# Fitting a minibinder to a Pseudomonas RepL domain protein

The surface this binder covers combines an exposed strand near the target's N-terminus with a neighboring group of helices, where nonpolar side chains lie among charged ones. The target is a plasmid replication protein RepL domain-containing protein from Pseudomonas, and its partner is an 89-residue minibinder.

Target sequence: MNIENRRYIKLPTSDKALEALCKVALTKHSAHTLLIKLCTAADKTETGLHVVYTDKAEIMKWMDCTSENVRRCMNVLIEQKLIAVEHNKAHGMMWIEVKFLNL

Starting binder: GIHILYIPIERLTGPPGPPSLDENISVYFFLLFDYLLEGRPVSAEMEVEHPNGIPYRVVFISDSEESADEVLERYRRILRRIYDELRNQ

This is the structural model for those sequences.
């Protein structure tokens, strides 16, 4: 089976990373789903950070949920220090650093 | 780290696509959690049935000296510990 470069996602496997996945999933199922989708969407910058540039509407589509539920999922990930969000208020966009990917 | 492929068996020979933001990988993680918590066997390559009835192949490829099977067993240990910790709150 040739699975090289096929439909895969790369995740960290440190104890911290595995603990984070477990804790998020057991805290809020949809927050775990959001974390995985962010990992898939992230691009690595020249400084080694992993970032997603998106807006709330796109995340609502990913999750098929309300804007309130997106906020709740984002807050779970922020509280557990797995993402950091910087808002671009002029455009309604967000830079989301996926800190989880560097664990 | 680890690479995870989660793909319908009928598409194993088809053209590759980009990584998906859909629910397929997320659904697998919840199936995996259930397997790990119930003590069911898991392996670096296995077939699972998606809730939509379509069989999927899941493959884990380790990029370190720790094998994918070792990562999965370490994940089982960690998941059990955290599950027990949260249950006692």
């Amino acid at each position: 089976m040739n699975i090289e470069n096929r439909r895969y996602i790369k995740l960290p496997t440190s104890d911290k990373a595995l603990e984070a996945l477990c804790k998020v999933a057991l805290t809020k199922h949809s927050a775990h789903t959001l974390l995985i989708k962010l990992c898939t969407a992230a691009d690595k910058t020249e400084t080694g950070l992993h970032v997603v540039y998106t807006d709330k509407a796109e995340i609502m589509k990913w999750m098929d949920c309300t804007s309130e539920n997106v906020r709740r999922c984002m807050n779970v990930l922020i509280e557990q220090k797995l993402i950091a969000v910087e808002h671009n208020k002029a455009h309604g966009m967000m830079w989301i650093e996926v800190k989880f990917l560097n664990l | 780290g680890i690479h995870i492929l989660y793909i319908p068996i009928e598409r194993l020979t088809g053209p590759p696509g980009p990584p998906s933001l859909d629910e397929n990988i997320s659904v697998y993680f919840f199936l995996l959690f259930d397997y790990l918590l119930e003590g069911r066997p898991v392996s670096a390559e296995m077939e699972v049935e998606h809730p939509n009835g379509i069989p999927y192949r899941v493959v884990f490829i380790s990029d370190s000296e720790e094998s994918a099977d070792e990562v999965l067993e370490r994940y089982r240990r960690i998941l059990r510990r955290i599950y027990d910790e949260l249950r006692n709150q």

All structures and binding effects here come from computation, and none has been tested by experiment. Each round changes the current lead, the best binder so far, beginning with the starting design.

## The helices and the first strand

The first round pairs I25→K in the binder's first helix with L86→D in its second. I25 rests against target I9 and I36, and L86 against target L26. What is the verdict on the pair? Strongly detrimental in the prediction, so the starting design stays.

The variant has no reliable modeled placement. Putting charges against nonpolar surfaces is a plausible cause, but the two effects cannot be separated.

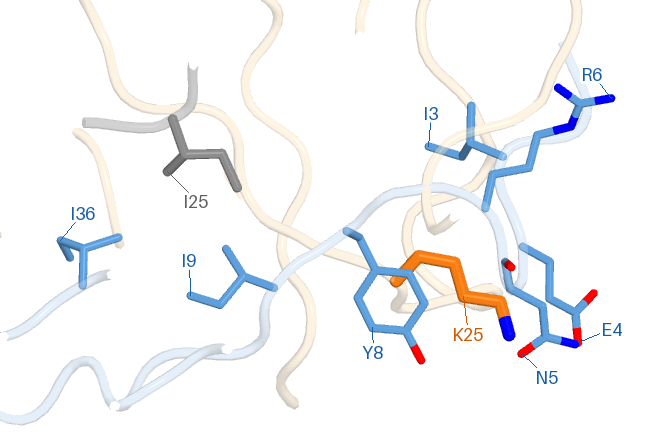
I25→K is overlaid on the earlier pose near target I9 and I36, with the old side chain gray, the new one orange and target residues blue. Throughout, dashed lines are the polar contacts of just the one model drawn; the discussion ignores those that don't recur across predictions.

F30, in the binder's first helix, touches target H29. Does F30→Y make the binder stickier? No, it is predicted to be about equally sticky, and the change is set aside.

Tyrosine still meets target H29. Elsewhere, binder Y75 reaches target L21 and binder G1 loses a hydrogen bond to target T13. The added hydroxyl apparently finds little to do.

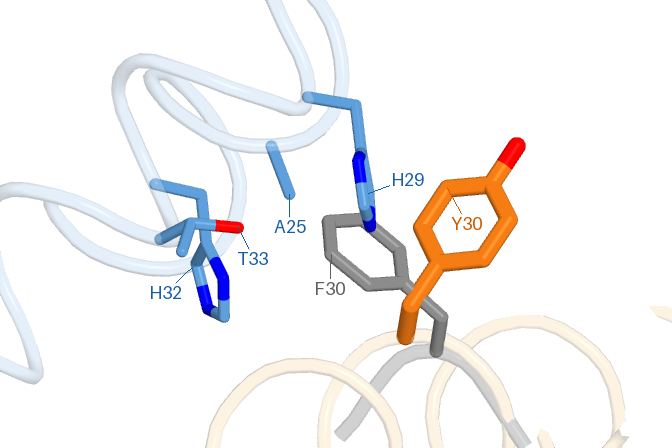
F30→Y is shown with target A25, H29, H32 and T33.

I4, in the binder's first strand, shares a backbone hydrogen bond with target I9. True or false: the I4→Y variant and the current lead bind about equally? False. The variant is predicted to bind better and becomes the current lead.

The pose shifts. Y4 lies against target K10, L11, P12 and L101 and hydrogen bonds to the backbone of that last residue. Binder H3 replaces G1 in bonding to target T13, while binder S26 leaves target T33. The large ring and its hydroxyl probably anchor the strand in a better position.

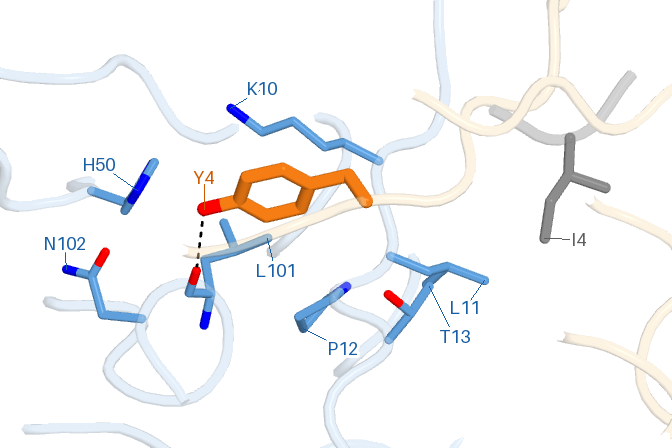
I4→Y is shown among target K10, L11, P12 and L101, with the old binder overlaid on the new pose.

F30→T puts a small polar side chain in place of the first-helix ring that touches target H29. What is the expected effect on binding? Essentially none, so F30 stays.

Threonine keeps that contact, although binder D22 loses its salt bridge to target K37 and binder F29 parts from target H32. With both tyrosine and threonine tolerated, this position seems not to need a ring.

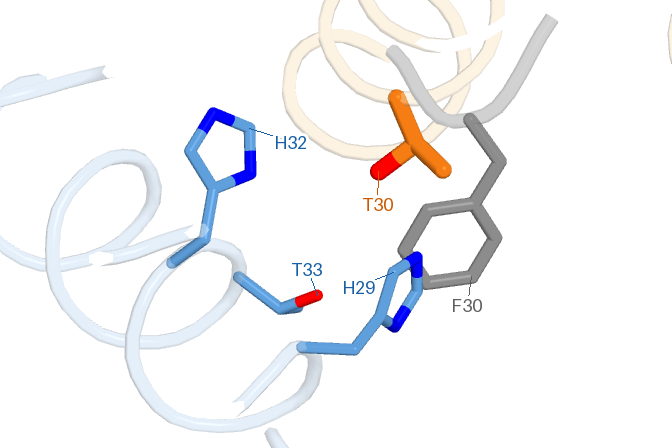
F30→T is shown beside target H29, H32 and T33.

N24, also in the binder's first helix, has no consistent partner on the target. If you try N24→R, what would you anticipate? The prediction is an improvement, and R24 joins Y4 in the current lead.

Arginine hydrogen bonds to the backbone of target R6, and binder Y28 gains contact with target I36. The longer side chain likely reaches a backbone oxygen that asparagine cannot.

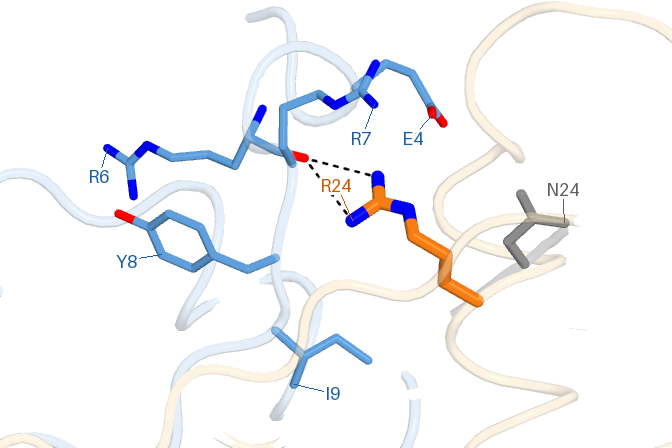
N24→R is shown near target E4, R6, R7, Y8 and I9.

In the same helix, binder L32 only grazes target A25. What does L32→M do to binding? Nothing notable: predicted binding holds steady, and leucine stays.

Flexible methionine settles against target C22 and A25, while binder F33 loses touch with target H29. The gain and loss may offset each other.

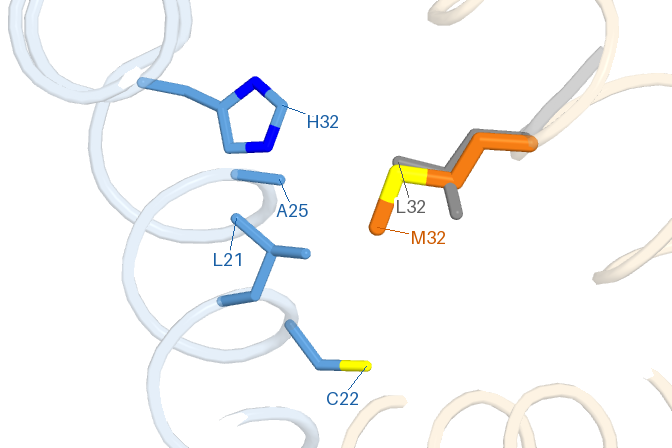
L32→M is shown with target L21, C22, A25 and H32.

## The strand edge and the surface around target L26

In the current lead, L5 in the binder's first strand makes a backbone hydrogen bond with target L11. What is the verdict on L5→P? It is computed to be severely detrimental and is dropped.

No dependable bound arrangement emerges. Proline lacks an amide hydrogen and restricts the backbone, so it probably disrupts the pairing between binder and target strands.

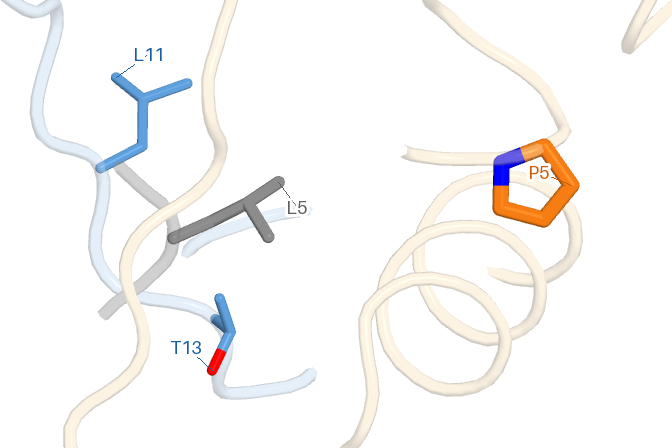
L5→P is overlaid on the earlier pose beside target L11 and T13.

L86, near the end of the binder's second helix, leans on target L26. Does L86→H make the binder stickier? No, it is predicted to be less sticky, so leucine stays.

Histidine still touches target L26. Farther away, binder L21 loses its contacts with target E4, K37 and T40, while binder L5 gains target T13 and binder I9 gains target R6 and R7. This rearrangement may be costly, but the local contact does not explain the decline.

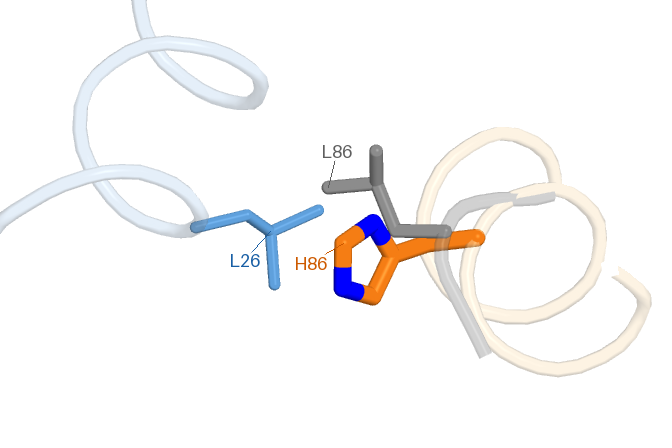
L86→H is shown against target L26.

Y6, in the binder's first strand, lies against target Y8 and K10. Is it true that the Y6→K variant binds about as well as the current lead? True, according to the prediction, and the change is not kept.

Lysine retains target Y8 but not K10, and some packing by both binder helices is lost. Its long carbon chain may stand in for part of the ring.

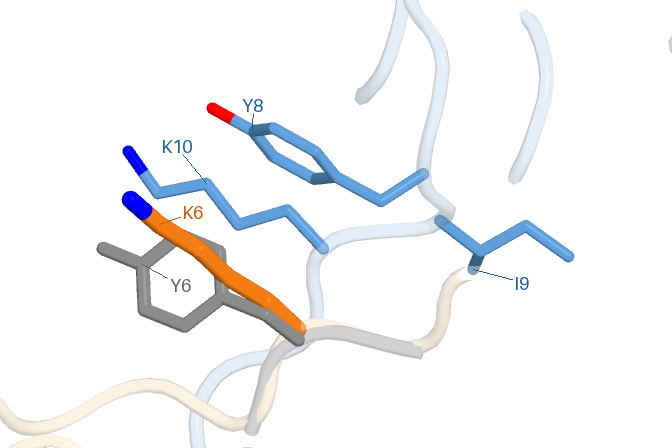
Y6→K is shown alongside target Y8, I9 and K10.

F33, in the binder's first helix, meets target A25, L26 and H29. What effect should we expect from F33→Y? No appreciable effect is predicted, and the current lead stands.

Tyrosine hydrogen bonds to the backbone of target A25, and binder F29 picks up target T33. The polar bond seems to be worth about as much as the packing it replaces.

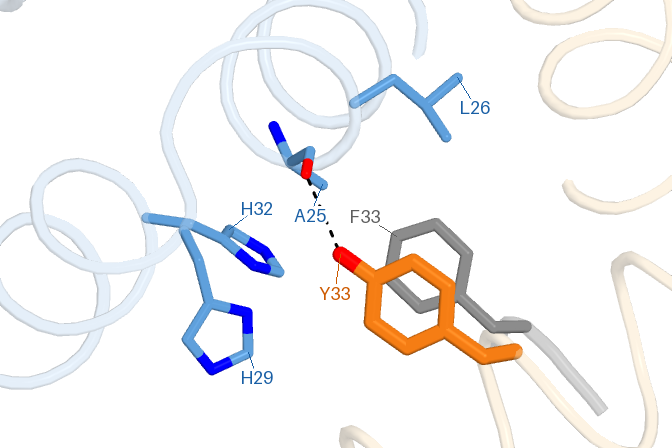
F33→Y is shown with target A25, L26, H29 and H32.

This round combines I7→W in the binder's first strand with R24→D in its first helix. I7 touches target I9 and shares a backbone hydrogen bond with it, while R24 bonds to the backbone of target R6. What would you anticipate from trying both? A decline is predicted, and neither is kept.

Tryptophan preserves both interactions with target I9, but aspartate loses the bond to target R6 and merely brushes target T33. Despite some new packing nearby, binder L21 separates from target I3 and E4, and binder D22 loses its salt bridge to target K37. Short, negative aspartate cannot donate arginine's hydrogen bond, which may explain the result, though tryptophan's bulk could also contribute.

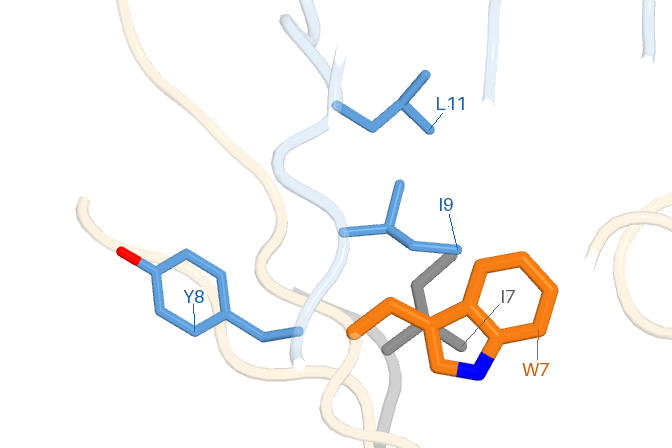
I7→W is shown beside target Y8, I9 and L11.

Y6→Q replaces the binder's strand tyrosine that contacts target Y8 and K10. What does this do to binding? Little in the prediction, so Y6 remains.

Glutamine both touches and hydrogen bonds to target Y8, while binder F33 loses target H29. Together with the lysine result, this suggests that several long side chains can serve here.

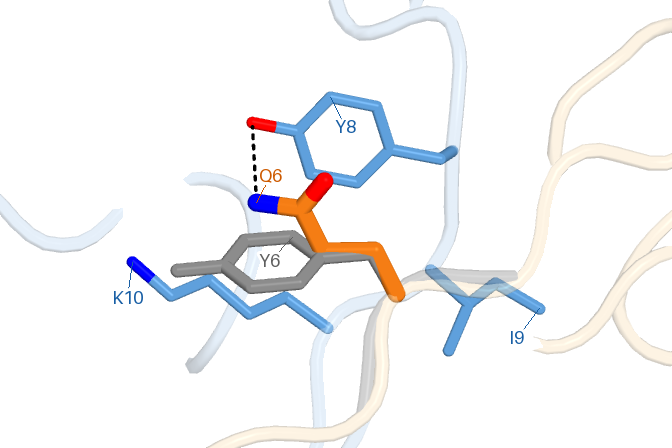
Y6→Q is shown with target Y8, I9 and K10.

L86→S shortens the second-helix side chain resting on target L26. What is the verdict? Neutral in the prediction, and the current lead is unchanged.

Serine makes no lasting target contact. Binder L79 and I82 also let go of target L26, while I82 gains target E19. The leucine contact thus appears dispensable, and histidine's penalty more likely comes from what it introduces than from what it removes.

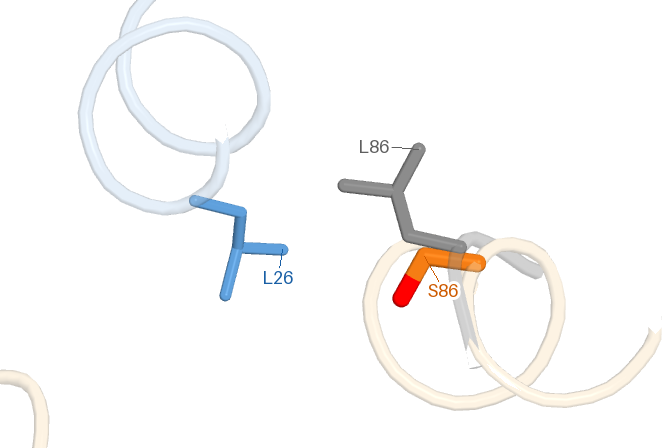
L86→S is shown near target L26.

## The helical faces and their polar neighbors

This round joins F29→K in the binder's first helix with Y75→L in its second. F29 contacts target H29 and H32, and Y75 covers target L18, L21 and C22. Does the pair make the binder stickier? Yes, it is predicted to be stickier, and both changes enter the current lead.

K29 hydrogen bonds to target T33, and L75 keeps only target L18. Binder I7 now touches target L11, binder Y28 hydrogen bonds to target H32, and binder I78 takes over from I82 against target C22. Removing the bulky rings may let neighbors settle more closely, but neither change can be credited alone.

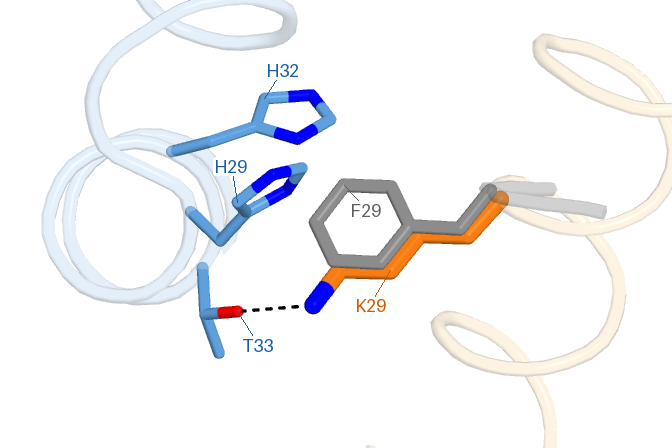
F29→K is shown among target H29, H32 and T33.

I78, in the binder's second helix, sits against target L18, E19 and C22. True or false: I78→E leaves binding about the same? True, as modeled, and isoleucine stays.

Glutamate touches target E19 and C22, bringing like charges close together. Binder R74 gains target L18 and binder I82 regains target C22, which may compensate for the repulsion.

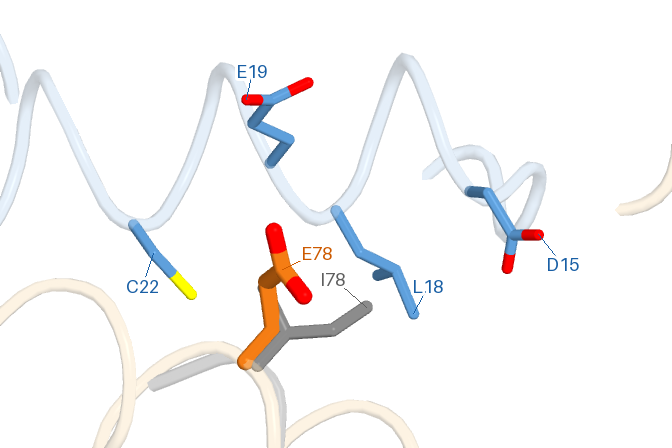
I78→E is shown with target D15, L18, E19 and C22.

R74, in the same binder helix, hydrogen bonds to the backbone of target T13 and forms a salt bridge with target D15. What is the expected effect of R74→L? It is expected to diminish binding greatly, so arginine stays.

The variant cannot be placed on the target with confidence. Leucine's side chain offers neither a charge nor a hydrogen bond donor, so the helix probably loses an important anchor.

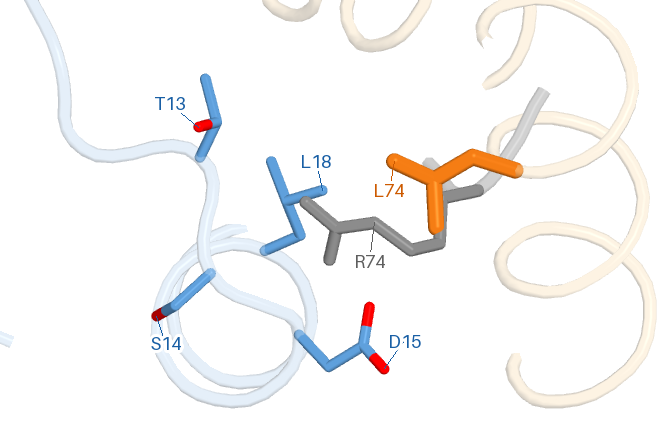
R74→L is overlaid on the earlier pose near target T13, S14, D15 and L18.

## The whole interface

The best design carries I4→Y, N24→R, F29→K and Y75→L. It is predicted to bind far better than the starting design, and its interface is modeled with confidence.

Final binder: GIHYLYIPIERLTGPPGPPSLDERISVYKFLLFDYLLEGRPVSAEMEVEHPNGIPYRVVFISDSEESADEVLERLRRILRRIYDELRNQ

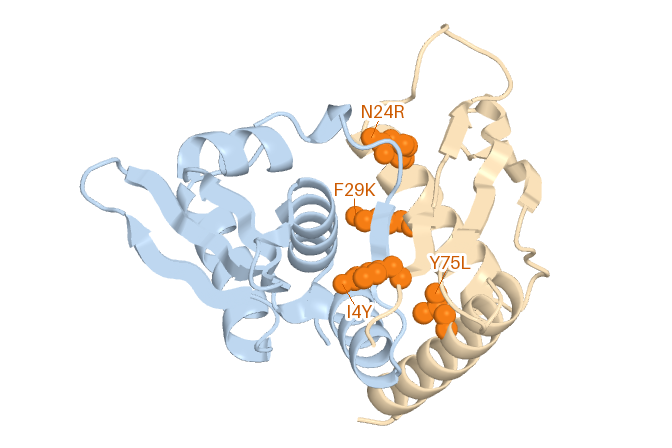
The final complex is shown with the target pale blue, the binder pale orange and side chains that differ from the start as orange spheres.

The predictions favor a binder strand that pairs with the target's backbone, with binder H3, L5 and I7 bonding to target T13, L11 and I9, respectively. They favor tyrosine at binder position 4, where the ring lies against the target strand and, in the final model, the residue hydrogen bonds to target H50 and the backbone of L101. Proline at binder position 5 is strongly disfavored.

On the binder's helices, the predictions favor long hydrogen bond donors: R24 for the backbone of target R6, and R74 for target T13 and D15. K29 and L75 are supported as a pair. Nonpolar contact comes from binder I25 and Y28 around target I36, and from the second helix along target L18, C22 and L26.

Binder positions 6, 30, 32, 33 and 78 tolerate the substitutions tried without a predicted gain, even when a new hydrogen bond appears, and position 86 accepts leucine or serine. The predictions argue against histidine at 86, against leucine at 74, and against the combinations I25→K with L86→D and I7→W with R24→D.